The target is holo-[acyl-carrier-protein] synthase from Staphylococcus epidermidis, the enzyme that attaches the phosphopantetheine arm to acyl carrier protein.

Target sequence: MIYGIGIDLIEIERIKNLQNQTKFIERILTIEERDKLNQYTHEQRRLEFLAGRFTVKEAFSKALGTGLGKSVSFQDINCYNDALGKPCIDYPGFYTHVSITHTENYAMSQVILEKNE

Starting antibody Fv: VH: EVQLQQSGPELVKPGASVKMSCKASGYTFTGSTTHWVKQKPGQGLEWIGFILAGADYKKYNEKFKGKATLTSDKSSSTAYMELSSLTSKDSAVYYCARDPPPGGGLKYWGQGTTLTVSS VL: DVLMTQTPLSLPVSLGDQASISCRSSQSLLRKNGNNYLEWYLQKPGQSPKLLIYKATNRLSGVPDRFSGSGSGTDFTLKISRVEAEDLGVYYCFQSLNGRFTFGGGTKLEIK

Here is the predicted structure of the unmutated complex.
């Protein structure tokens, strides 16, 4: 049974134009995600990754229905890739389904939360 | 510091109901699952169910459906378990435990609530 | 329901011995993402259970490196390389796959 669905879209330029991108990264990404970010050297790839992880966490929060902030923070959500490169999120009590896409100018993510059984 | 504080011991008669509590502090209660676990004296652990705080999402072990009812109160950061139609088989220590995001196990446990059902 | 079978039920040891505890599940705990959803807990006398190992092999921060988890699919092992007095108690495996949670029957680690 589907518990919830969420979608989020961001202009990558909004992330590029942040005054303090380092503070944003520390707020949004888990340690594991920051380690992955640091493997990219090209600025556009780094922005795409960062925008993708931002939108997937926003989409996750919408799917959960509790909102970001008091209920679930960015640090509570860790997005990783499986052996086939597919994005995954583990969260207690759910099967999660994640898709992340981007263009040069936009990143978008969709999350579906499925109840077990 | 993360803590789960459970309500005190209960002595009740067969056929009654009891509602025990598990108050969370030192972390975000909403958006995490609270699990309940039974342990009879000298016996092993038995999973009862979980509740996702602040959402209408609960799961029960089939053995405890109709016996246990899980609820939560977001404003007080408290999870509750009610046990109904009590018998001597319900005498046990009941733990609450939290699996915090992003998951990885029941990292935080309450001290347990002892329930004794006696005539 | 997923049945979890632990062996042995009781494991008497001397301090400094190596100990090995087995857990078998009736269904595979391995998901397509490569993770095994199996945990190990220790319950010392008079205490609440304590998480030691998650995802079959990962030690929780603060757990001594003498504890190690191994296995995949349906067969899992917890090893203690040198048993210390603080390690005595009952060990439980626990499956957390797909919201159907099950404890094993427990293994009591005790001084012979």
């Amino acid at each position: 049974m589907i518990y919830g669905i969420g979608i989020d879209l961001i202009e990558i330029e909004r992330i590029k134009n942040l005054q303090n991108q380092t503070k944003f990264i520390e707020r949004i990404l888990t340690i594991e995600e920051r380690d992955k970010l640091n493997q990219y050297t090209h600025e556009q790839r780094r922005l795409e990754f960062l925008a993708g992880r931002f939108t997937v966490k926003e989409a996750f929060s919408k799917a959960l229905g509790t909102g970001l902030g008091k209920s679930v923070s960015f640090q509570d959500i860790n997005c990783y890739n499986d052996a086939l490169g597919k994005p995954c999120i583990d969260y207690p009590g759910f099967y999660t389904h994640v898709s992340i896409t981007h263009t040069e100018n936009y990143a978008m993510s969709q999350v579906i939360l499925e109840k077990n059984e | 510091e993360v803590q789960l504080q459970q309500s005190g011991p209960e002595l009740v008669k067969p056929g009654a109901s009891v509602k025990m509590s598990c108050k969370a502090s030192g972390y975000t209660f909403t958006g995490s699952t609270t699990h309940w676990v039974k342990q009879k004296p000298g016996q092993g652990l038995e999973w009862i169910g979980f509740i996702l705080a602040g959402a209408d999402y609960k799961k029960y072990n089939e053995k405890f459906k109709g016996k246990a009812t899980l609820t939560s109160d977001k404003s007080s950061s408290t999870a509750y378990m009610e046990l109904s139609s009590l018998t001597s088989k319900d005498s046990a220590v009941y733990y609450c435990a939290r699996d915090p995001p992003p998951g990885g196990g029941l990292k935080y446990w309450g001290q347990g609530t002892t329930l004794t059902v006696s005539s | 329901d997923v049945l979890m079978t632990q062996t042995p039920l009781s494991l008497p040891v001397s301090l400094g011995d190596q100990a090995s505890i087995s857990c078998r599940s009736s269904q595979s705990l391995l998901r397509k993402n490569g993770n095994n959803y199996l945990e190990w807990y220790l319950q010392k006398p008079g205490q609440s259970p304590k998480l030691l190992i998650y995802k079959a092999t990962n030690r929780l921060s603060g757990v001594p490196d003498r504890f190690s988890g191994s296995g995949s699919g349906t067969d899992f092992t917890l090893k203690i390389s040198r048993v210390e007095a603080e390690d005595l108690g009952v060990y439980y495996c626990f499956q957390s796959l797909n919201g159907r949670f099950t404890f094993g029957g427990g293994t009591k680690l005790e001084i012979k």

The site spans loops bearing Ser71, Asp90 to Phe94 and the C-terminal residues, along with helical Leu64 and Asp76 and strand residues such as Tyr3, Tyr80 and Tyr95. Binder residues are marked VH or VL and numbered sequentially along each chain, and unmarked residues belong to the target. All structures and binding changes are computed, not measured. Each mutant is compared with the baseline, the best design up to that point.

## Mutant 1: VH G31S, VL N35H

The model predicts that VH G31S with VL N35H strengthens the interface. VH Gly31 in CDR-H1 offers only a backbone hydrogen bond to Tyr91. Serine keeps this and also lies against Asp76, forming a hydrogen bond well suited to a hydroxyl and a carboxylate. VL position 35 in CDR-L1 only grazes Tyr80 and Asp90 with either residue. Nearby, VH Thr30 gains a hydrogen bond to the Ser71 backbone, while VH Thr28 loses contact with Ser71. Serine is the likelier contributor, though it is not tested alone. Both substitutions enter the baseline.

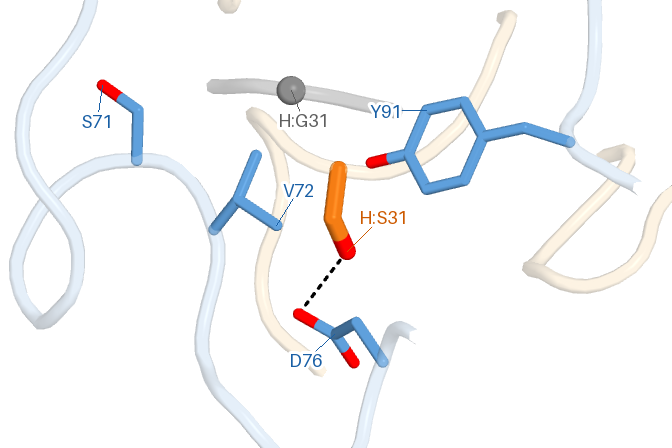
VH G31S beside Ser71, Asp76 and Tyr91, with the old side chain in gray, the new one in orange and target residues in blue. Each close-up shows one of several predicted models, with close polar atoms joined by dashes; some don't hold up in repeat predictions, and the text doesn't count them.

## Mutant 2: VH S31N

With VH S31N, the binder is predicted to grip the target far less well. The serine's bonds to Asp76 and Tyr91 give way to an uncertain binding mode. Asparagine can also donate hydrogen bonds, so its greater size or different geometry is the probable obstacle. VH Ser31 stays.

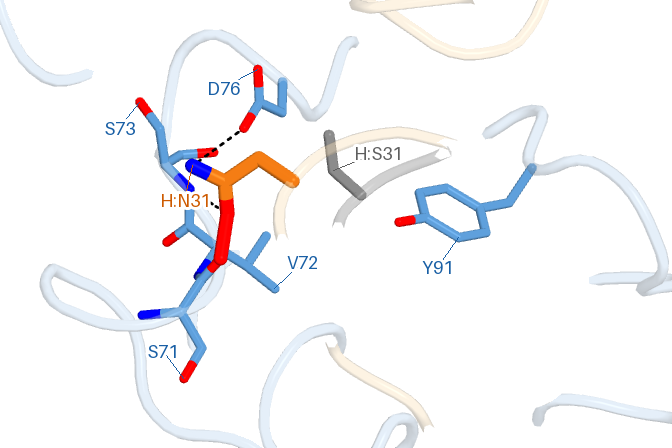
VH S31N with Ser71, Val72, Asp76 and Tyr91.

## Mutant 3: VH S31V, F50M, D56Y

For VH S31V, F50M and D56Y together, computed target engagement falls far below the baseline, and the model cannot place the antibody reliably. Valine puts a branched, nonpolar group where the hydroxyl meets Asp76. In CDR-H2, VH Phe50 and VH Asp56 have only marginal contacts to lose, with Gly93 and Tyr3 respectively. This casts suspicion on valine without isolating it. None is kept.

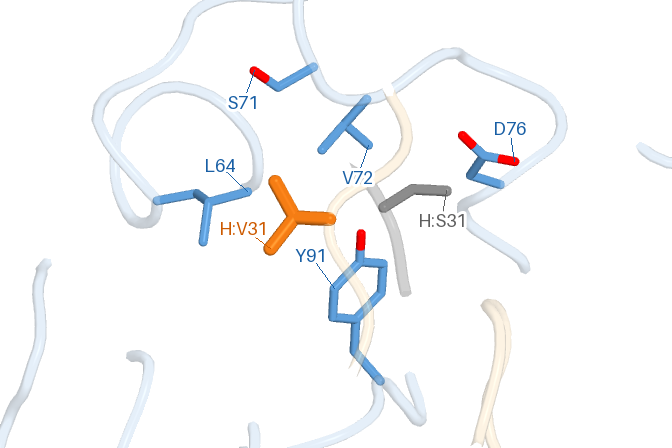
VH S31V with Leu64, Ser71, Val72, Asp76 and Tyr91.

## Mutant 4: VH D99F

Once VH D99F is made, the modelled interaction is undermined. VH Asp99 in CDR-H3 rests against Pro92, and the mutant has no dependable pose. Aromatic rings often pair well with proline, but here the ring may be too bulky, or the aspartate may help shape its own loop. The baseline is unchanged.

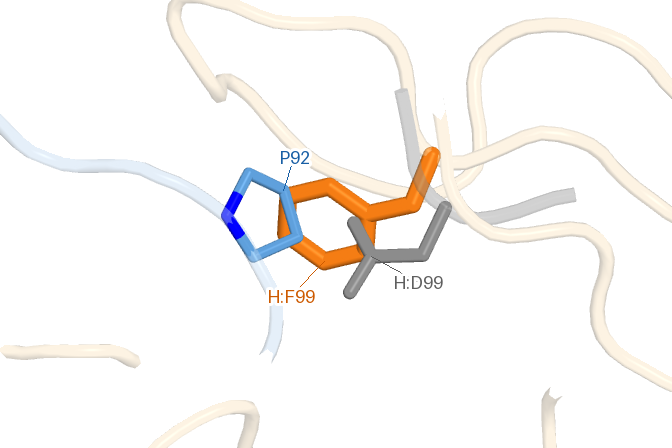
VH D99F beside Pro92.

## Mutant 5: VH S31R

The model predicts that VH S31R greatly weakens the interface. Arginine could in principle replace the serine's hydrogen bond to Asp76 with a salt bridge, yet no well-defined complex emerges. As with asparagine, the likely explanation is limited room. Serine is retained.

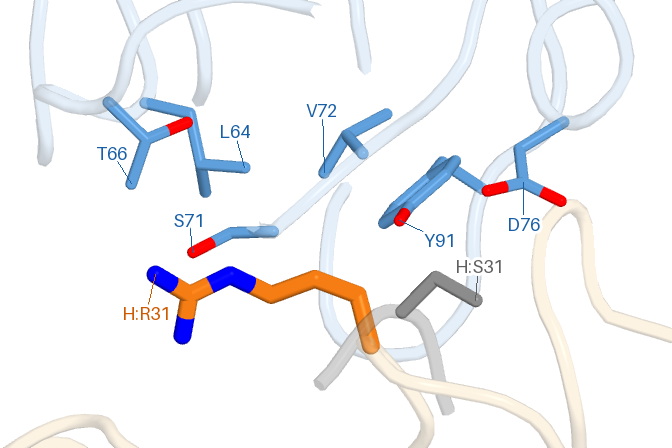
VH S31R laid onto the baseline pose, with Ser71, Val72, Asp76 and Tyr91.

## Mutant 6: VH G54A, G103R, VL N98H

With VH G54A, VH G103R and VL N98H, the binder is expected to grip the target better. VH Gly103 in CDR-H3 only brushes Pro92, whereas arginine is long enough to form a salt bridge with Glu32. VH Ala54 in CDR-H2 adds Val72 to its faint contacts with Thr66 and Ser71, and VL His98 in CDR-L3 remains peripheral, near Tyr95 and Asn116.

Elsewhere, VH Ser31 gains a backbone hydrogen bond with Ser71 and contact with Val72, while VH Tyr57 loses hydrogen bonds to the Gly93 and Asn116 backbones. The salt bridge is a plausible source of the gain, but the effects are not separated. All three are carried forward.

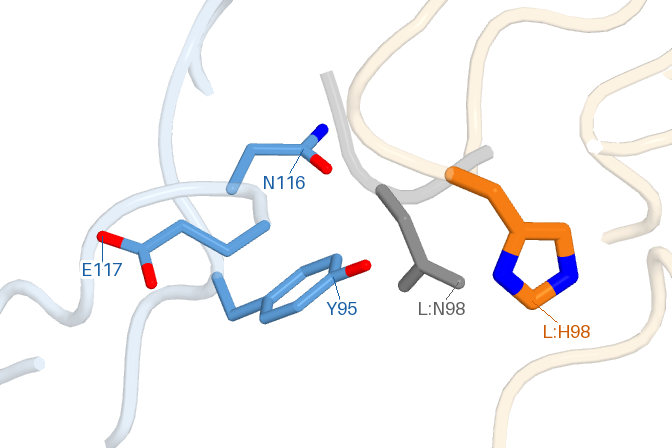
VL N98H with Tyr95, Asn116 and Glu117.

## Mutant 7: VH S31R, T33L, VL Y37D

For VH S31R, VH T33L and VL Y37D, predicted engagement drops sharply and the pose becomes uncertain. Arginine again replaces the well-connected serine, and leucine enlarges the CDR-H1 residue facing Pro92. In CDR-L1, aspartate puts a negative charge where VL Tyr37 hydrogen-bonds to Asp90. VH S31R alone caused a large predicted loss earlier, so little can be concluded about the other two. The set is discarded.

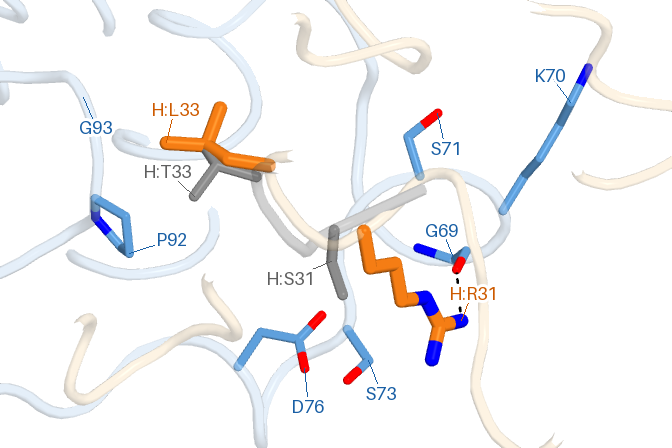
VH S31R and T33L with Ser71, Asp76, Pro92 and Gly93.

## Mutant 8: VH T33V, VL N33S, Y37H

Once VH T33V, VL N33S and VL Y37H are made, the computed interaction is about the same as in the baseline. Valine, similar in shape to threonine, maintains the Pro92 contact. In CDR-L1, the shorter serine gives up the hydrogen bonds of VL Asn33 to Tyr80 and Asp90 and only skims Asp82 and Cys88. Histidine loses the bond of VL Tyr37 to Asp90. These bonds therefore appear dispensable, unless valine offsets their loss. The baseline stands.

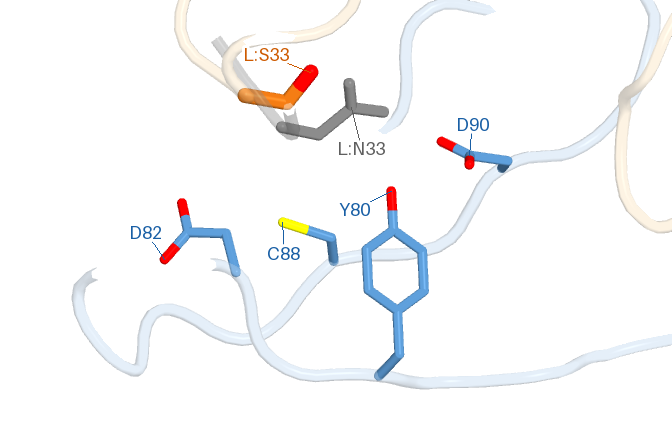
VL N33S with Tyr80, Asp82, Cys88 and Asp90.

## Mutant 9: VH L52K, R103D

The model predicts that VH L52K with VH R103D severely weakens the interface, leaving no reliable pose. Lysine brings a charge to the spot where VH Leu52 in CDR-H2 nestles against Tyr91 and Phe94. Aspartate reverses the charge that pairs with Glu32. Either could account for the loss, and neither is kept.

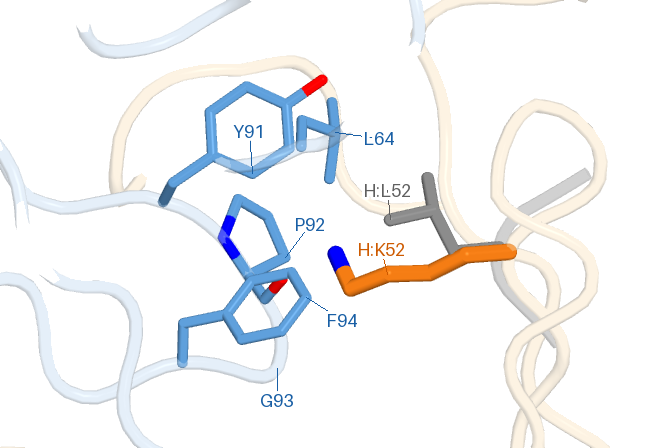
VH L52K laid onto the baseline pose, with Leu64, Tyr91 and Phe94.

## Mutant 10: VL F101G

With VL F101G, the predicted grip worsens. VL Phe101 in CDR-L3 makes only glancing contact with Asn116, and glycine has no stable contact. However, the backbones of VL Leu97 and VL Gly99 also lose their hydrogen bonds to Asn116, suggesting that the ring supports the loop. A new salt bridge between VH Lys59 and Glu117 does not compensate. Phenylalanine stays.

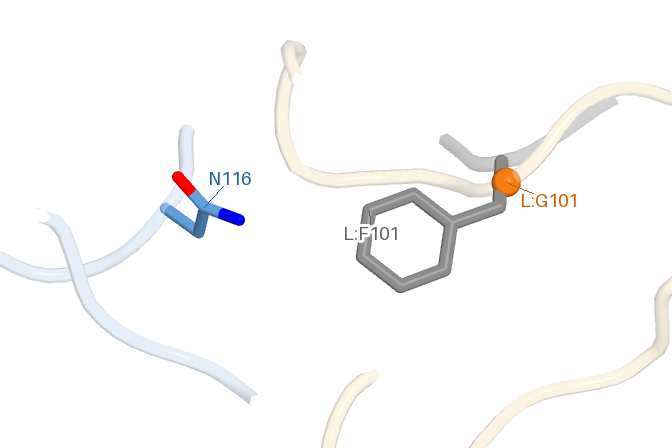
VL F101G with Asn116.

## Mutant 11: VL K32N

For VL K32N, computed engagement improves on the baseline. This CDR-L1 position trades a faint contact with Asp82 for an equally faint one with Lys86, while VH Tyr57 loses contact with Gly93 and VH Pro102 with Asp76. The contacts do not explain the gain, although removing a positive charge near Lys86 might help. The substitution joins the baseline.

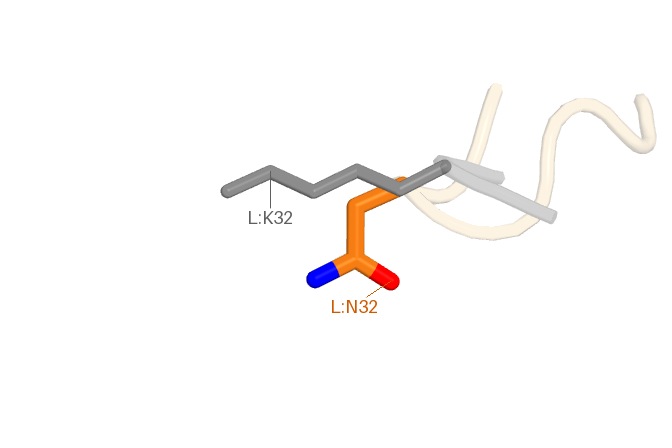
VL K32N, with no target residue close enough to be drawn.

## Mutant 12: VH A55I, G104M, VL F101Y

Once VH A55I, VH G104M and VL F101Y are made, the predicted interaction weakens. VH Ala55 in CDR-H2 touches Leu64, and isoleucine also reaches Tyr3 and Phe94. Meanwhile, VH Leu52 loses Tyr91 and Phe94, and VH Tyr57 exchanges Tyr3 for Gly93, so the larger residue may displace its neighbours. VH position 104 in CDR-H3 still has no lasting target contact, and VL Tyr101 grazes Asn116 as phenylalanine does. The cause is not isolated, and none is adopted.

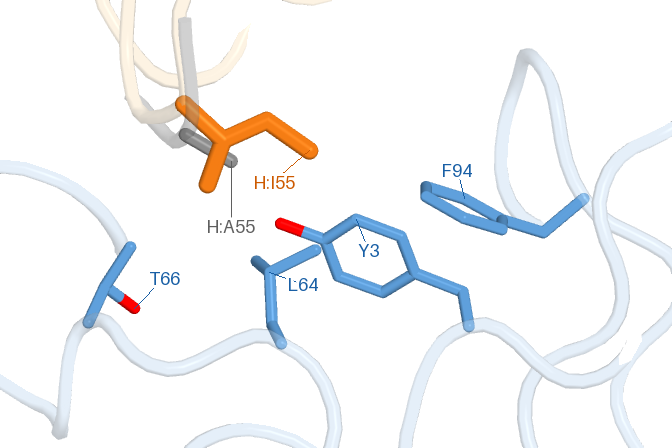
VH A55I with Tyr3, Leu64, Thr66 and Phe94.

## Mutant 13: VH A54S, D99F

The model predicts a much weaker interface for VH A54S with VH D99F. The alanine's close contact with Ser71 becomes a loose approach to Leu64, Thr66 and Ser71. VH Ala55 shifts from Leu64 to Tyr3, which VH Tyr57 no longer touches. Phenylalanine preserves the Pro92 contact here, but it was unfavorable alone and probably contributes to the loss. Both are dropped.

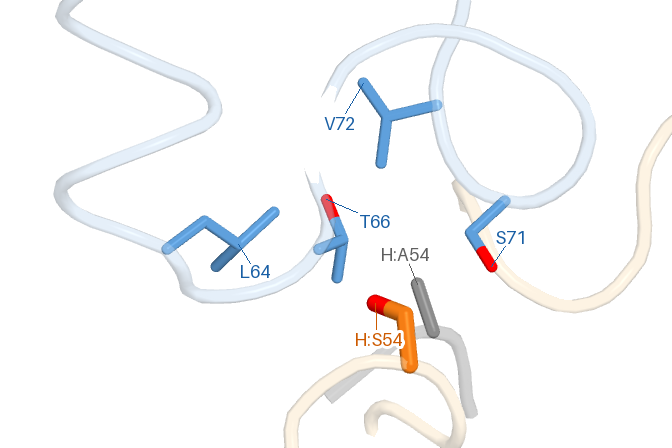
VH A54S with Leu64, Thr66, Ser71 and Val72.

## Mutant 14: VH T30A, Y57L, VL L60E

With VH T30A, VH Y57L and VL L60E, the modelled grip is far worse. Alanine in CDR-H1 still touches Ser71 but lacks the hydroxyl that bonds to its backbone. Leucine in CDR-H2 keeps Phe94 and Lys115 but loses the tyrosine's contact with Tyr3, and VH Leu52 parts from Tyr91. VL position 60 in CDR-L2 has no persistent target contact either way. The VH substitutions are the likelier causes, and the baseline is retained.

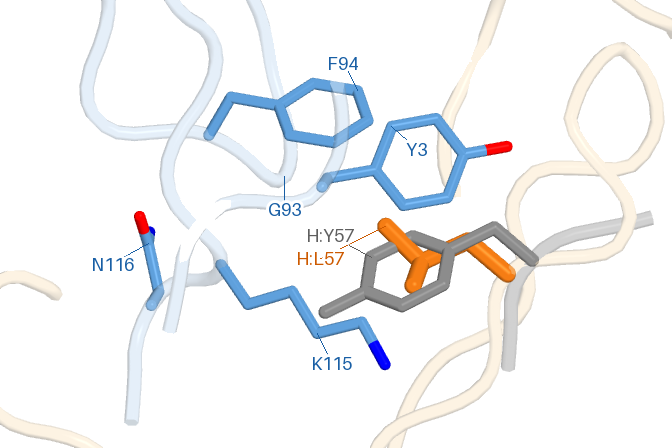
VH Y57L with Tyr3, Phe94 and Lys115.

## Final design

The best design is mutant 11, carrying VH G31S, G54A and G103R with VL K32N, N35H and N98H. It is predicted to bind far better than the starting Fv, and its interface is modelled with confidence.

Final sequence: VH: EVQLQQSGPELVKPGASVKMSCKASGYTFTSSTTHWVKQKPGQGLEWIGFILAAADYKKYNEKFKGKATLTSDKSSSTAYMELSSLTSKDSAVYYCARDPPPRGGLKYWGQGTTLTVSS VL: DVLMTQTPLSLPVSLGDQASISCRSSQSLLRNNGHNYLEWYLQKPGQSPKLLIYKATNRLSGVPDRFSGSGSGTDFTLKISRVEAEDLGVYYCFQSLHGRFTFGGGTKLEIK

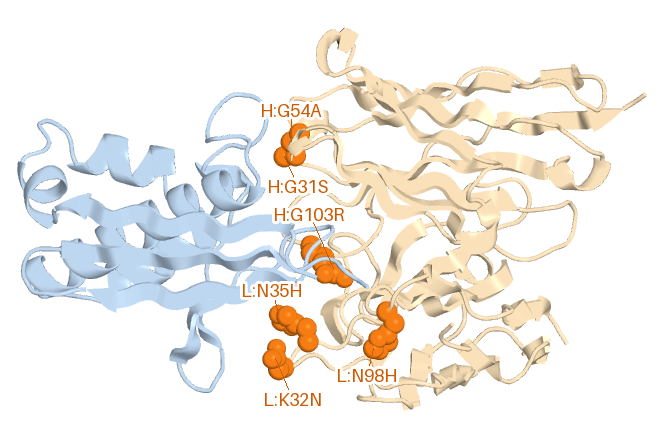
The final complex, with the target in pale blue, the binder in pale orange and side chains that differ from the start as orange spheres.

## What the predictions favor

The clearest preference is at VH position 31, where a small hydroxyl side chain bonds to Asp76 and the backbone bonds to Ser71 and Tyr91. Asparagine and arginine fare poorly there, as does a combination containing valine.

Evidence from combined substitutions favors threonine at VH 30 and alanine at VH 54 against Ser71, and leucine at VH 52 and tyrosine at VH 57 on the surface formed by Tyr3, Tyr91 and Phe94, with a small residue at VH 55. It also favors arginine at VH 103, though its modelled partners vary: Glu32 earlier, but Asp90, Tyr91, Pro92 and the Phe94 backbone in the final complex.

In VL, the predictions favor asparagine over lysine at 32 and phenylalanine over glycine at 101. VL Lys55 forms a salt bridge with Asp90 but is untested, while the hydrogen bonds from VL 33 and 37 appear less important. The main changes to avoid are added bulk at VH 31 and phenylalanine at VH 99, and probably also charge at VH 52 or an acid at VH 103.